Mutating a nanobody against bacterial 3-dehydroquinate dehydratase

The target, a bacterial 3-dehydroquinate dehydratase: MKLLIINGPNLNMLGKREVDLYGELTYDELCQKISDFAKQHNVEVDFYQSNVEGEIINKIHSAEGIYDGIIINPGAYTHYSIAIYDALRSIQIPAIEVHLTNIYSREEFRRKSVIAPACVGQISGFGYYSYILAIFYFTKGEEV

The starting binder, a 112-residue nanobody: EVQLVESGGGLVQAGGSLRLSCVASGITSGFPFRAWYRQPPGNERDWVATIIRGELYYADSVKGRFTVSRDNAKNTLYLQMNSLEPEDTATYYCWDGMRDIWGQGTLVTVSS

Predicted complex (target, then binder):
Amino acid sequence: MKLLIINGPNLNMLGKREVDLYGELTYDELCQKISDFAKQHNVEVDFYQSNVEGEIINKIHSAEGIYDGIIINPGAYTHYSIAIYDALRSIQIPAIEVHLTNIYSREEFRRKSVIAPACVGQISGFGYYSYILAIFYFTKGEEV
Amino acid sequence: EVQLVESGGGLVQAGGSLRLSCVASGITSGFPFRAWYRQPPGNERDWVATIIRGELYYADSVKGRFTVSRDNAKNTLYLQMNSLEPEDTATYYCWDGMRDIWGQGTLVTVSS
């Protein structure tokens, strides 16, 4: 199983800004923790980070035929980007939206995701475990 | 390079009005995702209002008193503040949600 992990705007600055909100975990440390979990579960993961909407769109389009699933933290594009929403809908690969923080406990405008309707689900508020839970979902399939 | 510059702060009596401006420079594509925040003296920065793609969001403490608007020709975001109260005293900051960029702030002081 091969998953694509997409991180949107400013996630490359993790651990360098807003430490009180996001913790001290750096972007590289985030990717390492996710990679370690994926390796233990025989899951191949590729990481892609961009601050540029069009680059994220192009990466989503290129995922078809390569990846079995997408895990996407859209950053600020969560609340704005119909274009990323359309890109996710244009391919046959399932996507899970993730967030480090609980977006429902923050400002009212952060509670709305224009990305969510294109995803099979959302996992929000568990730090790096949001990504871990998404990988777990893809690896377990239907258990009931 | 994108810069945000706030202006229009000052001293005003309770019940008065002010209009803050946030001028953006170094950008040609407009500002579809912008917000106002404020930092009262000795306190943490609080959210005031946001505009995203024409949708407006306001903190409960300012609903009905504050209005966000924009002039795309001038690359300017406005905050119209009416019925000002002493608790509205703060440094007001403009924020670009797409680039995570802050202005330097403009001080508003509301006297009783």
């Amino acid at each position: 199983m091969k998953l694509l992990i997409i991180n949107g705007p400013n996630l490359n600055m993790l651990g360098k800004r807003e430490v009180d909100l996001y913790g001290e975990l750096t972007y590289d440390e985030l990717c390492q923790k996710i990679s370690d979990f994926a390796k233990q579960h025989n899951v191949e993961v590729d990481f892609y980070q961009s601050n540029v909407e069009g680059e994220i769109i192009n990466k989503i389009h290129s995922a078809e035929g390569i990846y079995d699933g997408i895990i996407i933290n859209p950053g600020a594009y969560t609340h704005y980007s119909i274009a990323i929403y359309d890109a996710l809908r244009s391919i046959q690969i399932p996507a899970i939206e993730v967030h480090l923080t609980n977006i429902y406990s923050r400002e009212e405008f952060r509670r709305k995701s224009v990305i969510a309707p294109a995803c099979v689900g959302q996992i929000s508020g568990f730090g790096y475990y949001s990504y871990i839970l998404a990988i777990f979902y893809f690896t377990k399939g239907e258990e009931v | 390079e994108v810069q945000l510059v706030e202006s229009g702060g000052g001293l005003v009596q309770a019940g008065g009005s002010l209009r803050l401006s946030c001028v953006a420079s170094g950008i040609t594509s407009g500002f579809p995702f912008r917000a106002w925040y404020r930092q009262p003296p000795g306190n943490e920065r609080d959210w005031v209002a946001t505009i995203i793609r024409g949708e407006l969001y306001y903190a409960d403490s300012v609903k009905g008193r504050f209005t966000v608007s924009r002039d795309n020709a001038k690359n300017t975001l406005y905050l119209q503040m009416n019925s000002l109260e002493p608790e509205d005293t703060a440094t007001y900051y403009c924020w670009d949600g797409m680039r995570d960029i802050w202005g330097q702030g403009t001080l508003v002081t509301v006297s009783s």

The site includes two ring-rich patches on the target: Y77, H79 and Y80 in one, and F109, flanked by charged E107, E108 and K112, in the other. Binder residues F33, W47, T50, I52, Y57 and W95 gather around target F109, while CDR3 also approaches target E18. Numbering is sequential along each chain, with no antibody scheme applied. All structures and outcomes here are computed predictions, plausible but unconfirmed by measurement.

Each trial modifies the baseline, the best design so far, which is initially the starting nanobody.

1. What does I52G/R53K do in CDR2? The variant is predicted to bind much more weakly, so the baseline stays. Binder I52 rests against target H79 and F109, and R53 against target Y80 and I82. The variant has no reliable placement from which to read new contacts. Lysine retains the charge, but glycine removes a hydrophobic side chain and loosens the backbone, a possible cause that this pair cannot isolate.

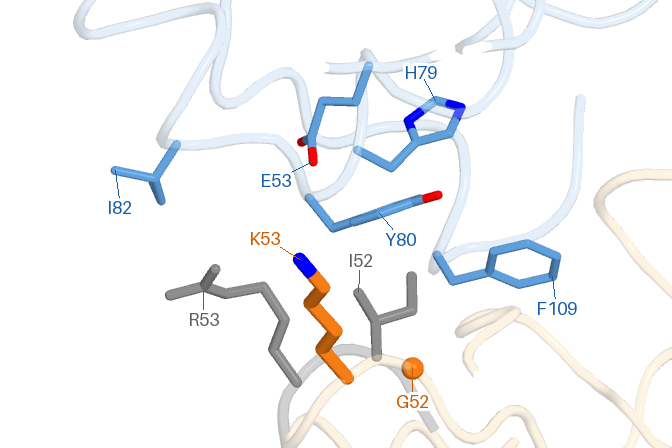
I52G/R53K near target H79, Y80, I82 and F109, with old side chains in gray, new ones in orange and target residues in blue. Each close-up shows one of several predicted models, with close polar atoms joined by dashes; the text counts only contacts that most of the models share.

2. How does R53L/Y57M, also in CDR2, fare? It is expected to hurt badly and is dropped. In the baseline, R53 lies along target Y80 and I82, while Y57 covers target E108 and F109. Where the variant sits is uncertain. Flexible methionine may be a poor substitute for a flat ring beside F109, though the shorter, uncharged leucine could share the blame.

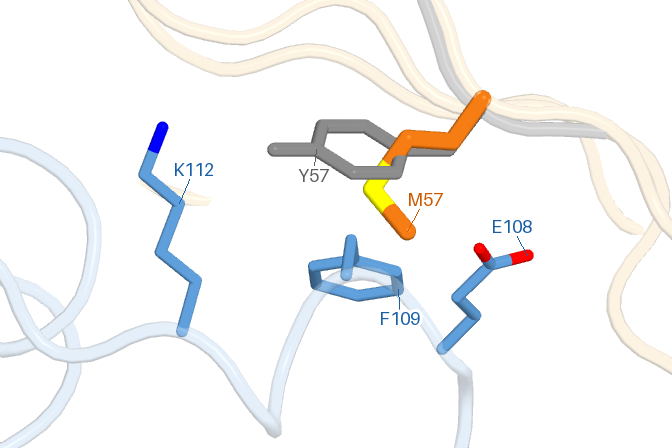
Y57M, overlaid on the baseline pose, near target E108, F109 and K112.

3. What happens when E55V/Y58V/W95K alters CDR2 and CDR3 together? Much weaker binding is predicted, and nothing is kept. Binder E55 forms a salt bridge with target K112, Y58 grazes target E108, and W95 presses on target F109. No dependable arrangement emerges for the variant. Valine cannot form the salt bridge, and lysine puts a charge in place of a broad aromatic surface, so several causes are plausible.

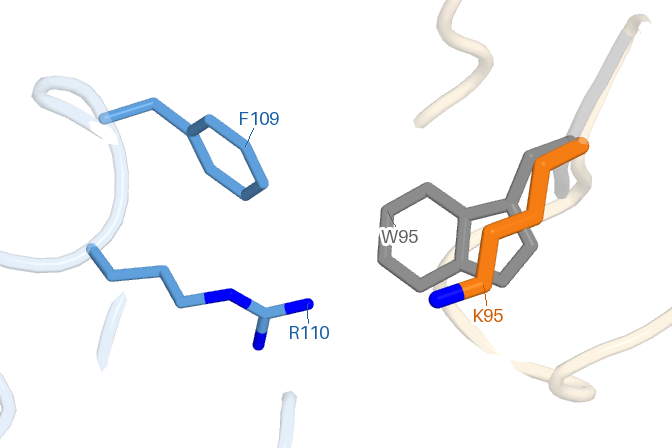
W95K, overlaid on the baseline pose, near target F109 and R110.

4. What about E55V/G97N, in the same two loops? This pair is predicted to be very harmful and is discarded. It removes the binder's charge partner for target K112 and adds a side chain where G97 just reaches target A76. Lost attraction or crowding could be responsible, but the modelled complex is too uncertain to say.

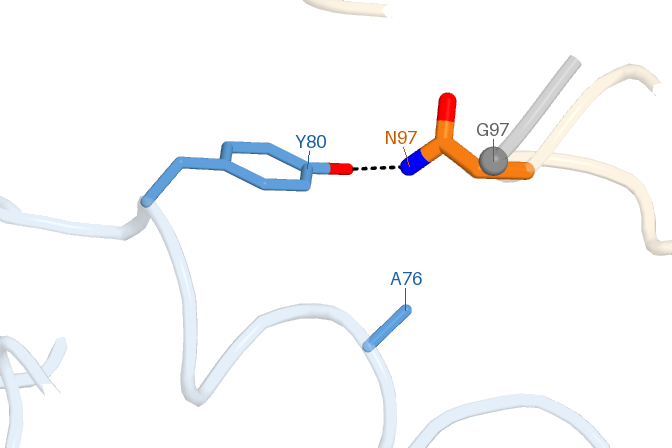
G97N near target A76 and Y80.

5. Does R53L/D100T, spanning CDR2 and CDR3, help or hurt? It is expected to hurt greatly, leaving the baseline unchanged. Binder D100 sits near target E18, so neutral threonine should relieve a repulsion, while leucine changes the residue that meets target Y80 and I82. The variant cannot be placed with confidence. Removing a like-charge pair is evidently not enough in this combination.

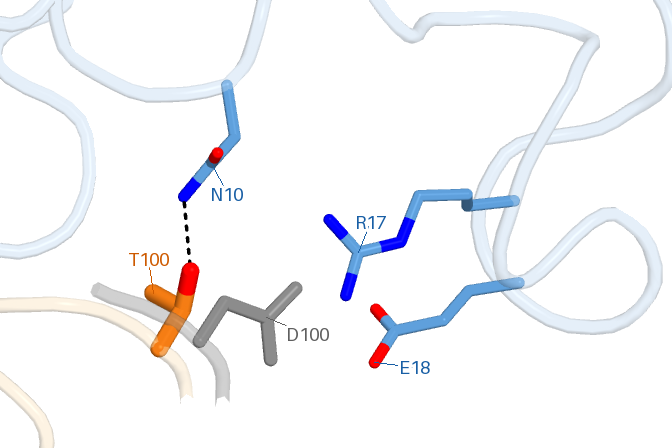
D100T near target N10, R17 and E18.

6. What is the effect of S29D/F33M/D100E in CDR1 and CDR3? The variant is predicted to bind more tightly and becomes the baseline. Binder F33 touches target H79 and F109; M33 keeps both and adds target A76 and Y80, perhaps because a flexible chain fits between the patches better. The longer E100 remains near target E18, but now meets target N10 and makes a backbone hydrogen bond with target R17. Binder M98 gains a backbone hydrogen bond with target N10, while I52 loses contact with target H79. Position 29 has no lasting contact before or after. The contacts point toward positions 33 and 100, but no mutation can be credited alone.

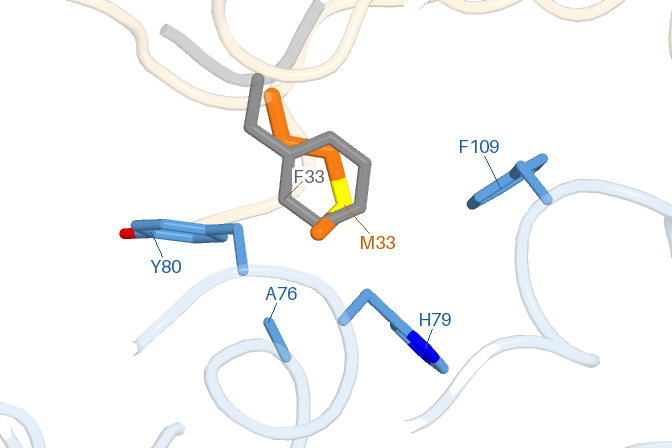
F33M among target A76, H79, Y80 and F109.

7. What follows from changing charges in CDR2 and CDR3 with R53E/M98K? The pair is predicted to be helpful, and both mutations are carried forward. Binder R53 leans on target Y80, which the new glutamate only brushes. M98 has its backbone bond to target N10 and lies against target Y77 and Y80, whereas K98 merely skims these and target P9, N51 and A76. Binder I52 also loses a contact with target Y80. These lighter contacts do not explain the gain.

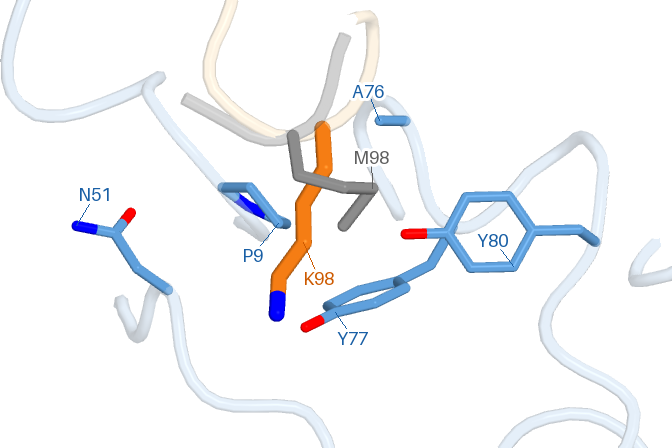
M98K near target P9, N51, A76, Y77 and Y80.

8. How does the binder respond to P32F/T50N/Y57L in CDR1 and CDR2? It is predicted to bind far more weakly, and the baseline stands. Binder P32 meets target Y80, T50 meets target F109, and Y57 spans target E108 and F109. The new contacts cannot be established. Losing proline's rigidity, placing a polar amide beside F109 and removing the tyrosine ring might each contribute.

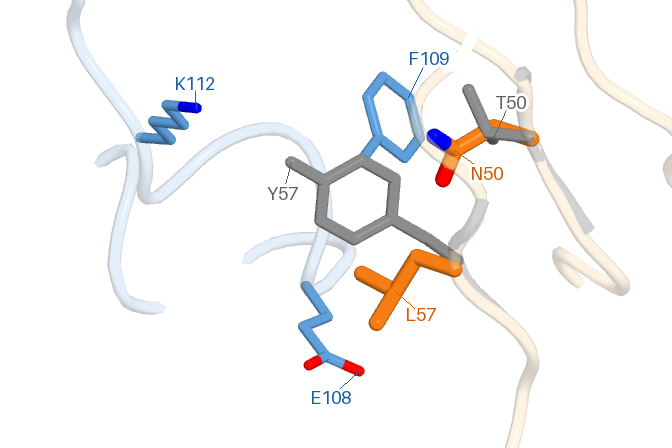
T50N/Y57L, overlaid on the baseline pose, near target E108, F109 and K112.

9. What comes of M33N/Y57L/K98W, one mutation in each CDR? The set is expected to hurt severely and is not adopted. Binder M33 links target A76, H79 and Y80 with F109, Y57 also borders that phenylalanine, and K98 lies lightly around target N51 and Y77. Asparagine may be too short and polar for the linking role, or tryptophan too bulky, and the ring at 57 is lost again. Without a trustworthy pose, these remain guesses.

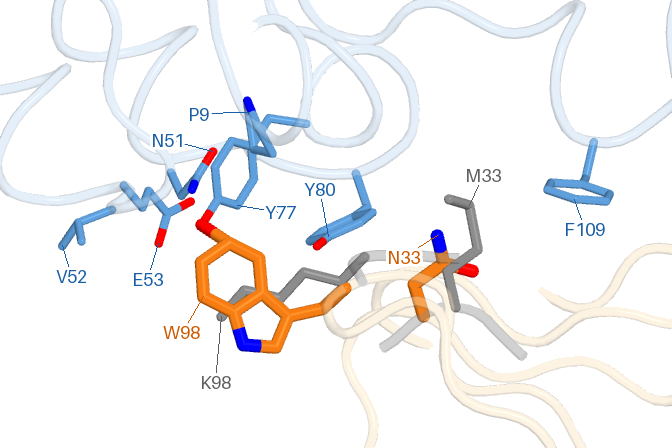
M33N/K98W near target P9, N51, Y77, Y80 and F109.

10. What if W95Y/G97Y places two tyrosines in CDR3? The predicted effect is very harmful, so neither stays. Binder W95 lies against target F109, and G97 sits at the edge of contact with target A76. The variant finds no convincing position. A smaller ring at 95 may cover F109 less well. As with G97N, a side chain at 97 may also crowd or strain the loop, though neither trial isolates that effect.

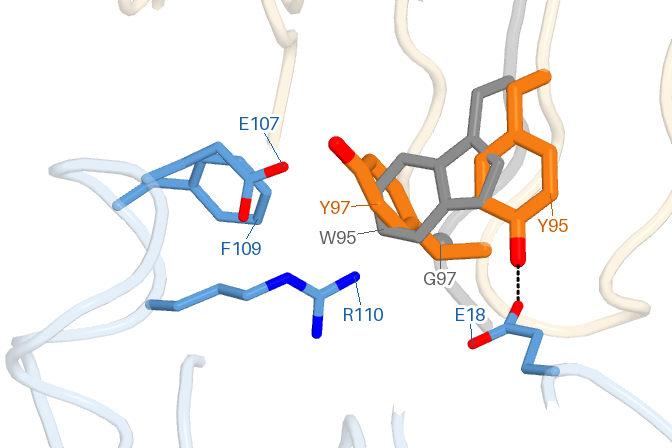
W95Y/G97Y with target E18, E107, F109 and R110.

11. How does T50S/I52L/E55N, all in CDR2, compare with the baseline? It is predicted to bind much more weakly and is set aside. Serine keeps threonine's contact with target F109. Binder I52 touches target H79 and F109 in this baseline, whereas L52 touches H79 and Y80. N55 loses the salt bridge to target K112 and finds no steady partner. Binder E53 settles against target Y80, but the added packing there apparently cannot offset the losses at F109 and K112.

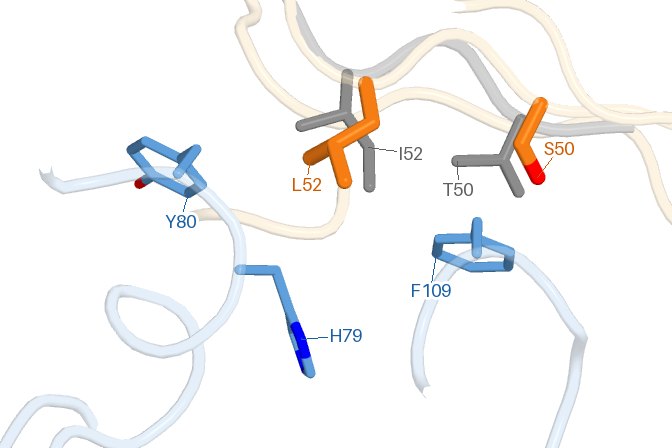
T50S/I52L near target H79, Y80 and F109.

12. Where does Y58D/R99K, in CDR2 and CDR3, lead? It is expected to hurt considerably, and the baseline is retained. Binder Y58 makes only glancing contact with target E108, as R99 does with target N10 and R17. The variant's placement is unresolved, and such light contacts hardly explain the loss. Aspartate might repel E108, or the tyrosine might support the binder's own structure.

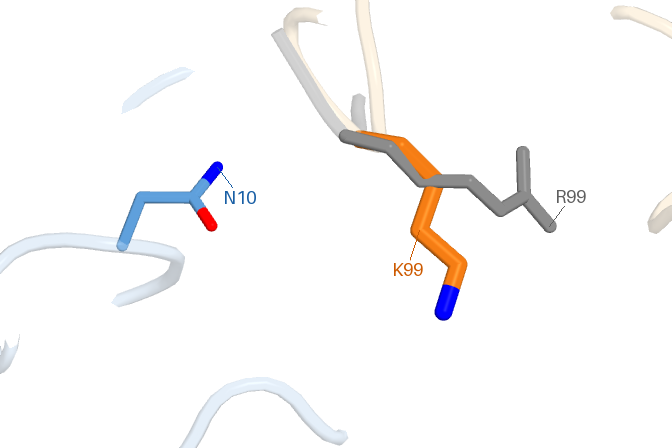
R99K beside target N10.

13. What does P32I do on its own in CDR1? Weaker binding is predicted, so proline stays. Both side chains rest on target Y80, and binder K98 even gains packing against that ring. The contacts therefore do not account for the decline. Proline's constrained backbone may help hold CDR1 in a suitable shape.

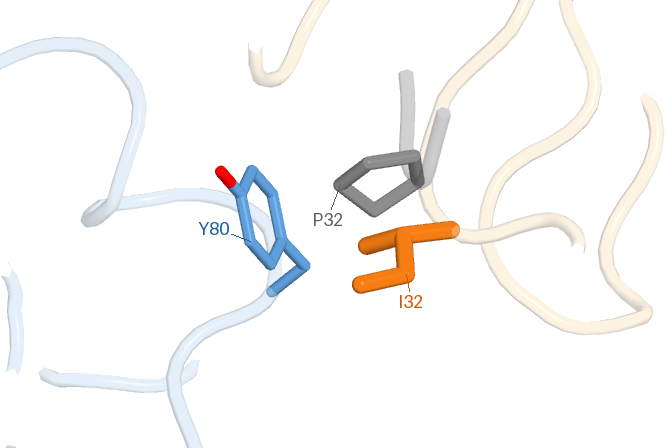
P32I beside target Y80.

14. What does R99M do on its own in CDR3? Tighter binding is predicted, and the variant becomes the baseline. Where R99 only skirts target N10 and R17, M99 nestles against target N51. Binder K98 gains a hydrogen bond to the backbone of that asparagine, and I52 regains target Y80. The gain belongs to this single mutation, perhaps because an uncharged chain is easier to tuck against the surface and lets the loop settle.

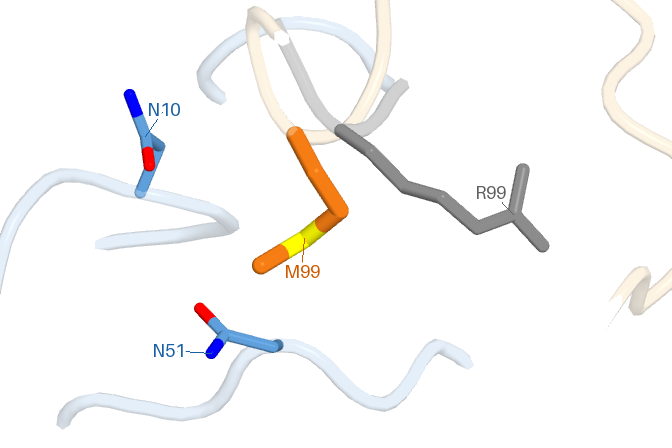
R99M near target N10 and N51.

15. What results from Y57S/E100M in CDR2 and CDR3? The pair is predicted to be very harmful and is dropped. Binder Y57 covers target E108 and F109, but serine scarcely reaches F109. M100 gives up glutamate's hydrogen bond to target N10 and its repulsion with target E18, and lies against target N10 and Y22. Binder M99 gains a backbone hydrogen bond with target R17. Losing the ring, the N10 bond or both seems to outweigh these gains.

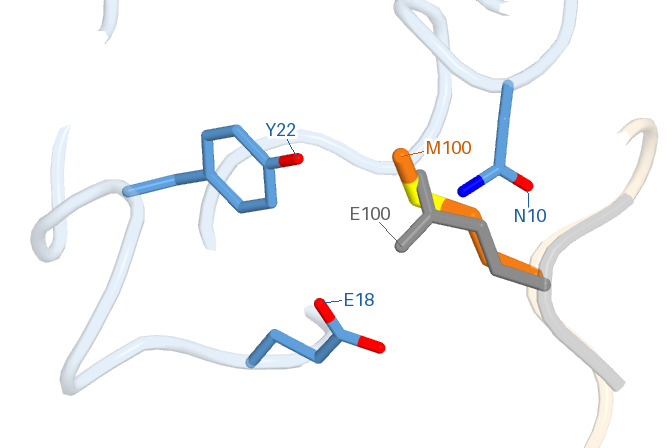
E100M near target N10, E18 and Y22.

16. How does I52W in CDR2 fare? The variant is predicted to bind far more weakly, so isoleucine remains. Binder I52 fits against target H79, Y80 and F109, while the tryptophan variant yields no reliable complex. Its large ring system is probably too bulky here. The glycine and leucine variants are also consistent with a need for a particular size and shape, although both carry other mutations.

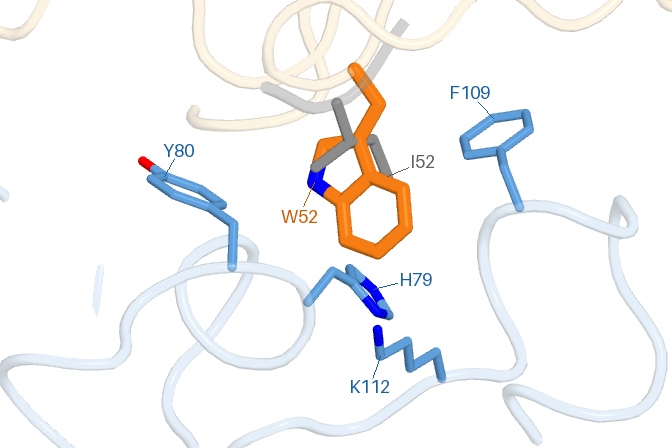
I52W near target H79, Y80, F109 and K112.

The best design overall comes from trial 14 and carries S29D/F33M/R53E/M98K/R99M/D100E. It is predicted to bind much more tightly than the starting nanobody, with moderate confidence in the modelled interface.

Its sequence: EVQLVESGGGLVQAGGSLRLSCVASGITDGFPMRAWYRQPPGNERDWVATIIEGELYYADSVKGRFTVSRDNAKNTLYLQMNSLEPEDTATYYCWDGKMEIWGQGTLVTVSS

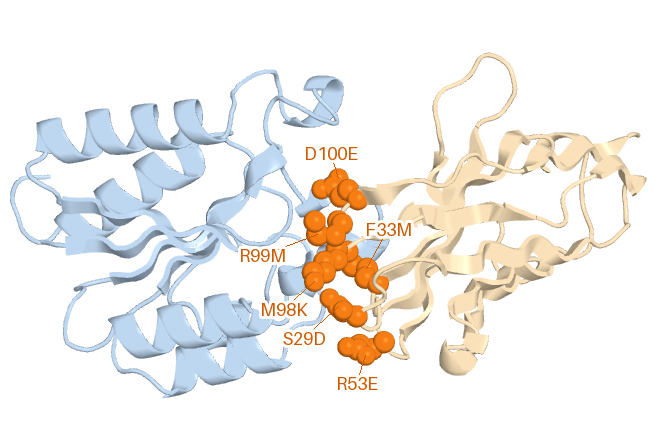
The whole final complex, with the target in pale blue, the binder in pale orange and side chains that differ from the start as orange spheres.

For this target, the predictions favor a binder that surrounds target F109 with a close-fitting, largely hydrophobic shell: M33, W47, T50, I52, Y57 and W95. Flexible methionine at 33 and branched isoleucine at 52 also reach target H79 and Y80, and proline is preferred to isoleucine at 32. Around the rim, acidic binder E55 pairs with target K112, and framework Y37 hydrogen-bonds to target E107. Binder Y37 and W47 are never mutated, so their importance is inferred from contacts alone.

In CDR3, the predictions favor uncharged methionine at 99 against target N51, the only gain isolated to one mutation. Binder K98 and E100 add hydrogen bonds to target N51 and N10, respectively, and the acid at 100 is tolerated near target E18.

The predictions argue most directly against bulky tryptophan at binder position 52. They also discourage shrinking or removing the rings at 57 and 95, neutralizing E55 and adding a side chain at G97, although each of those warnings rests on mutations made in combination.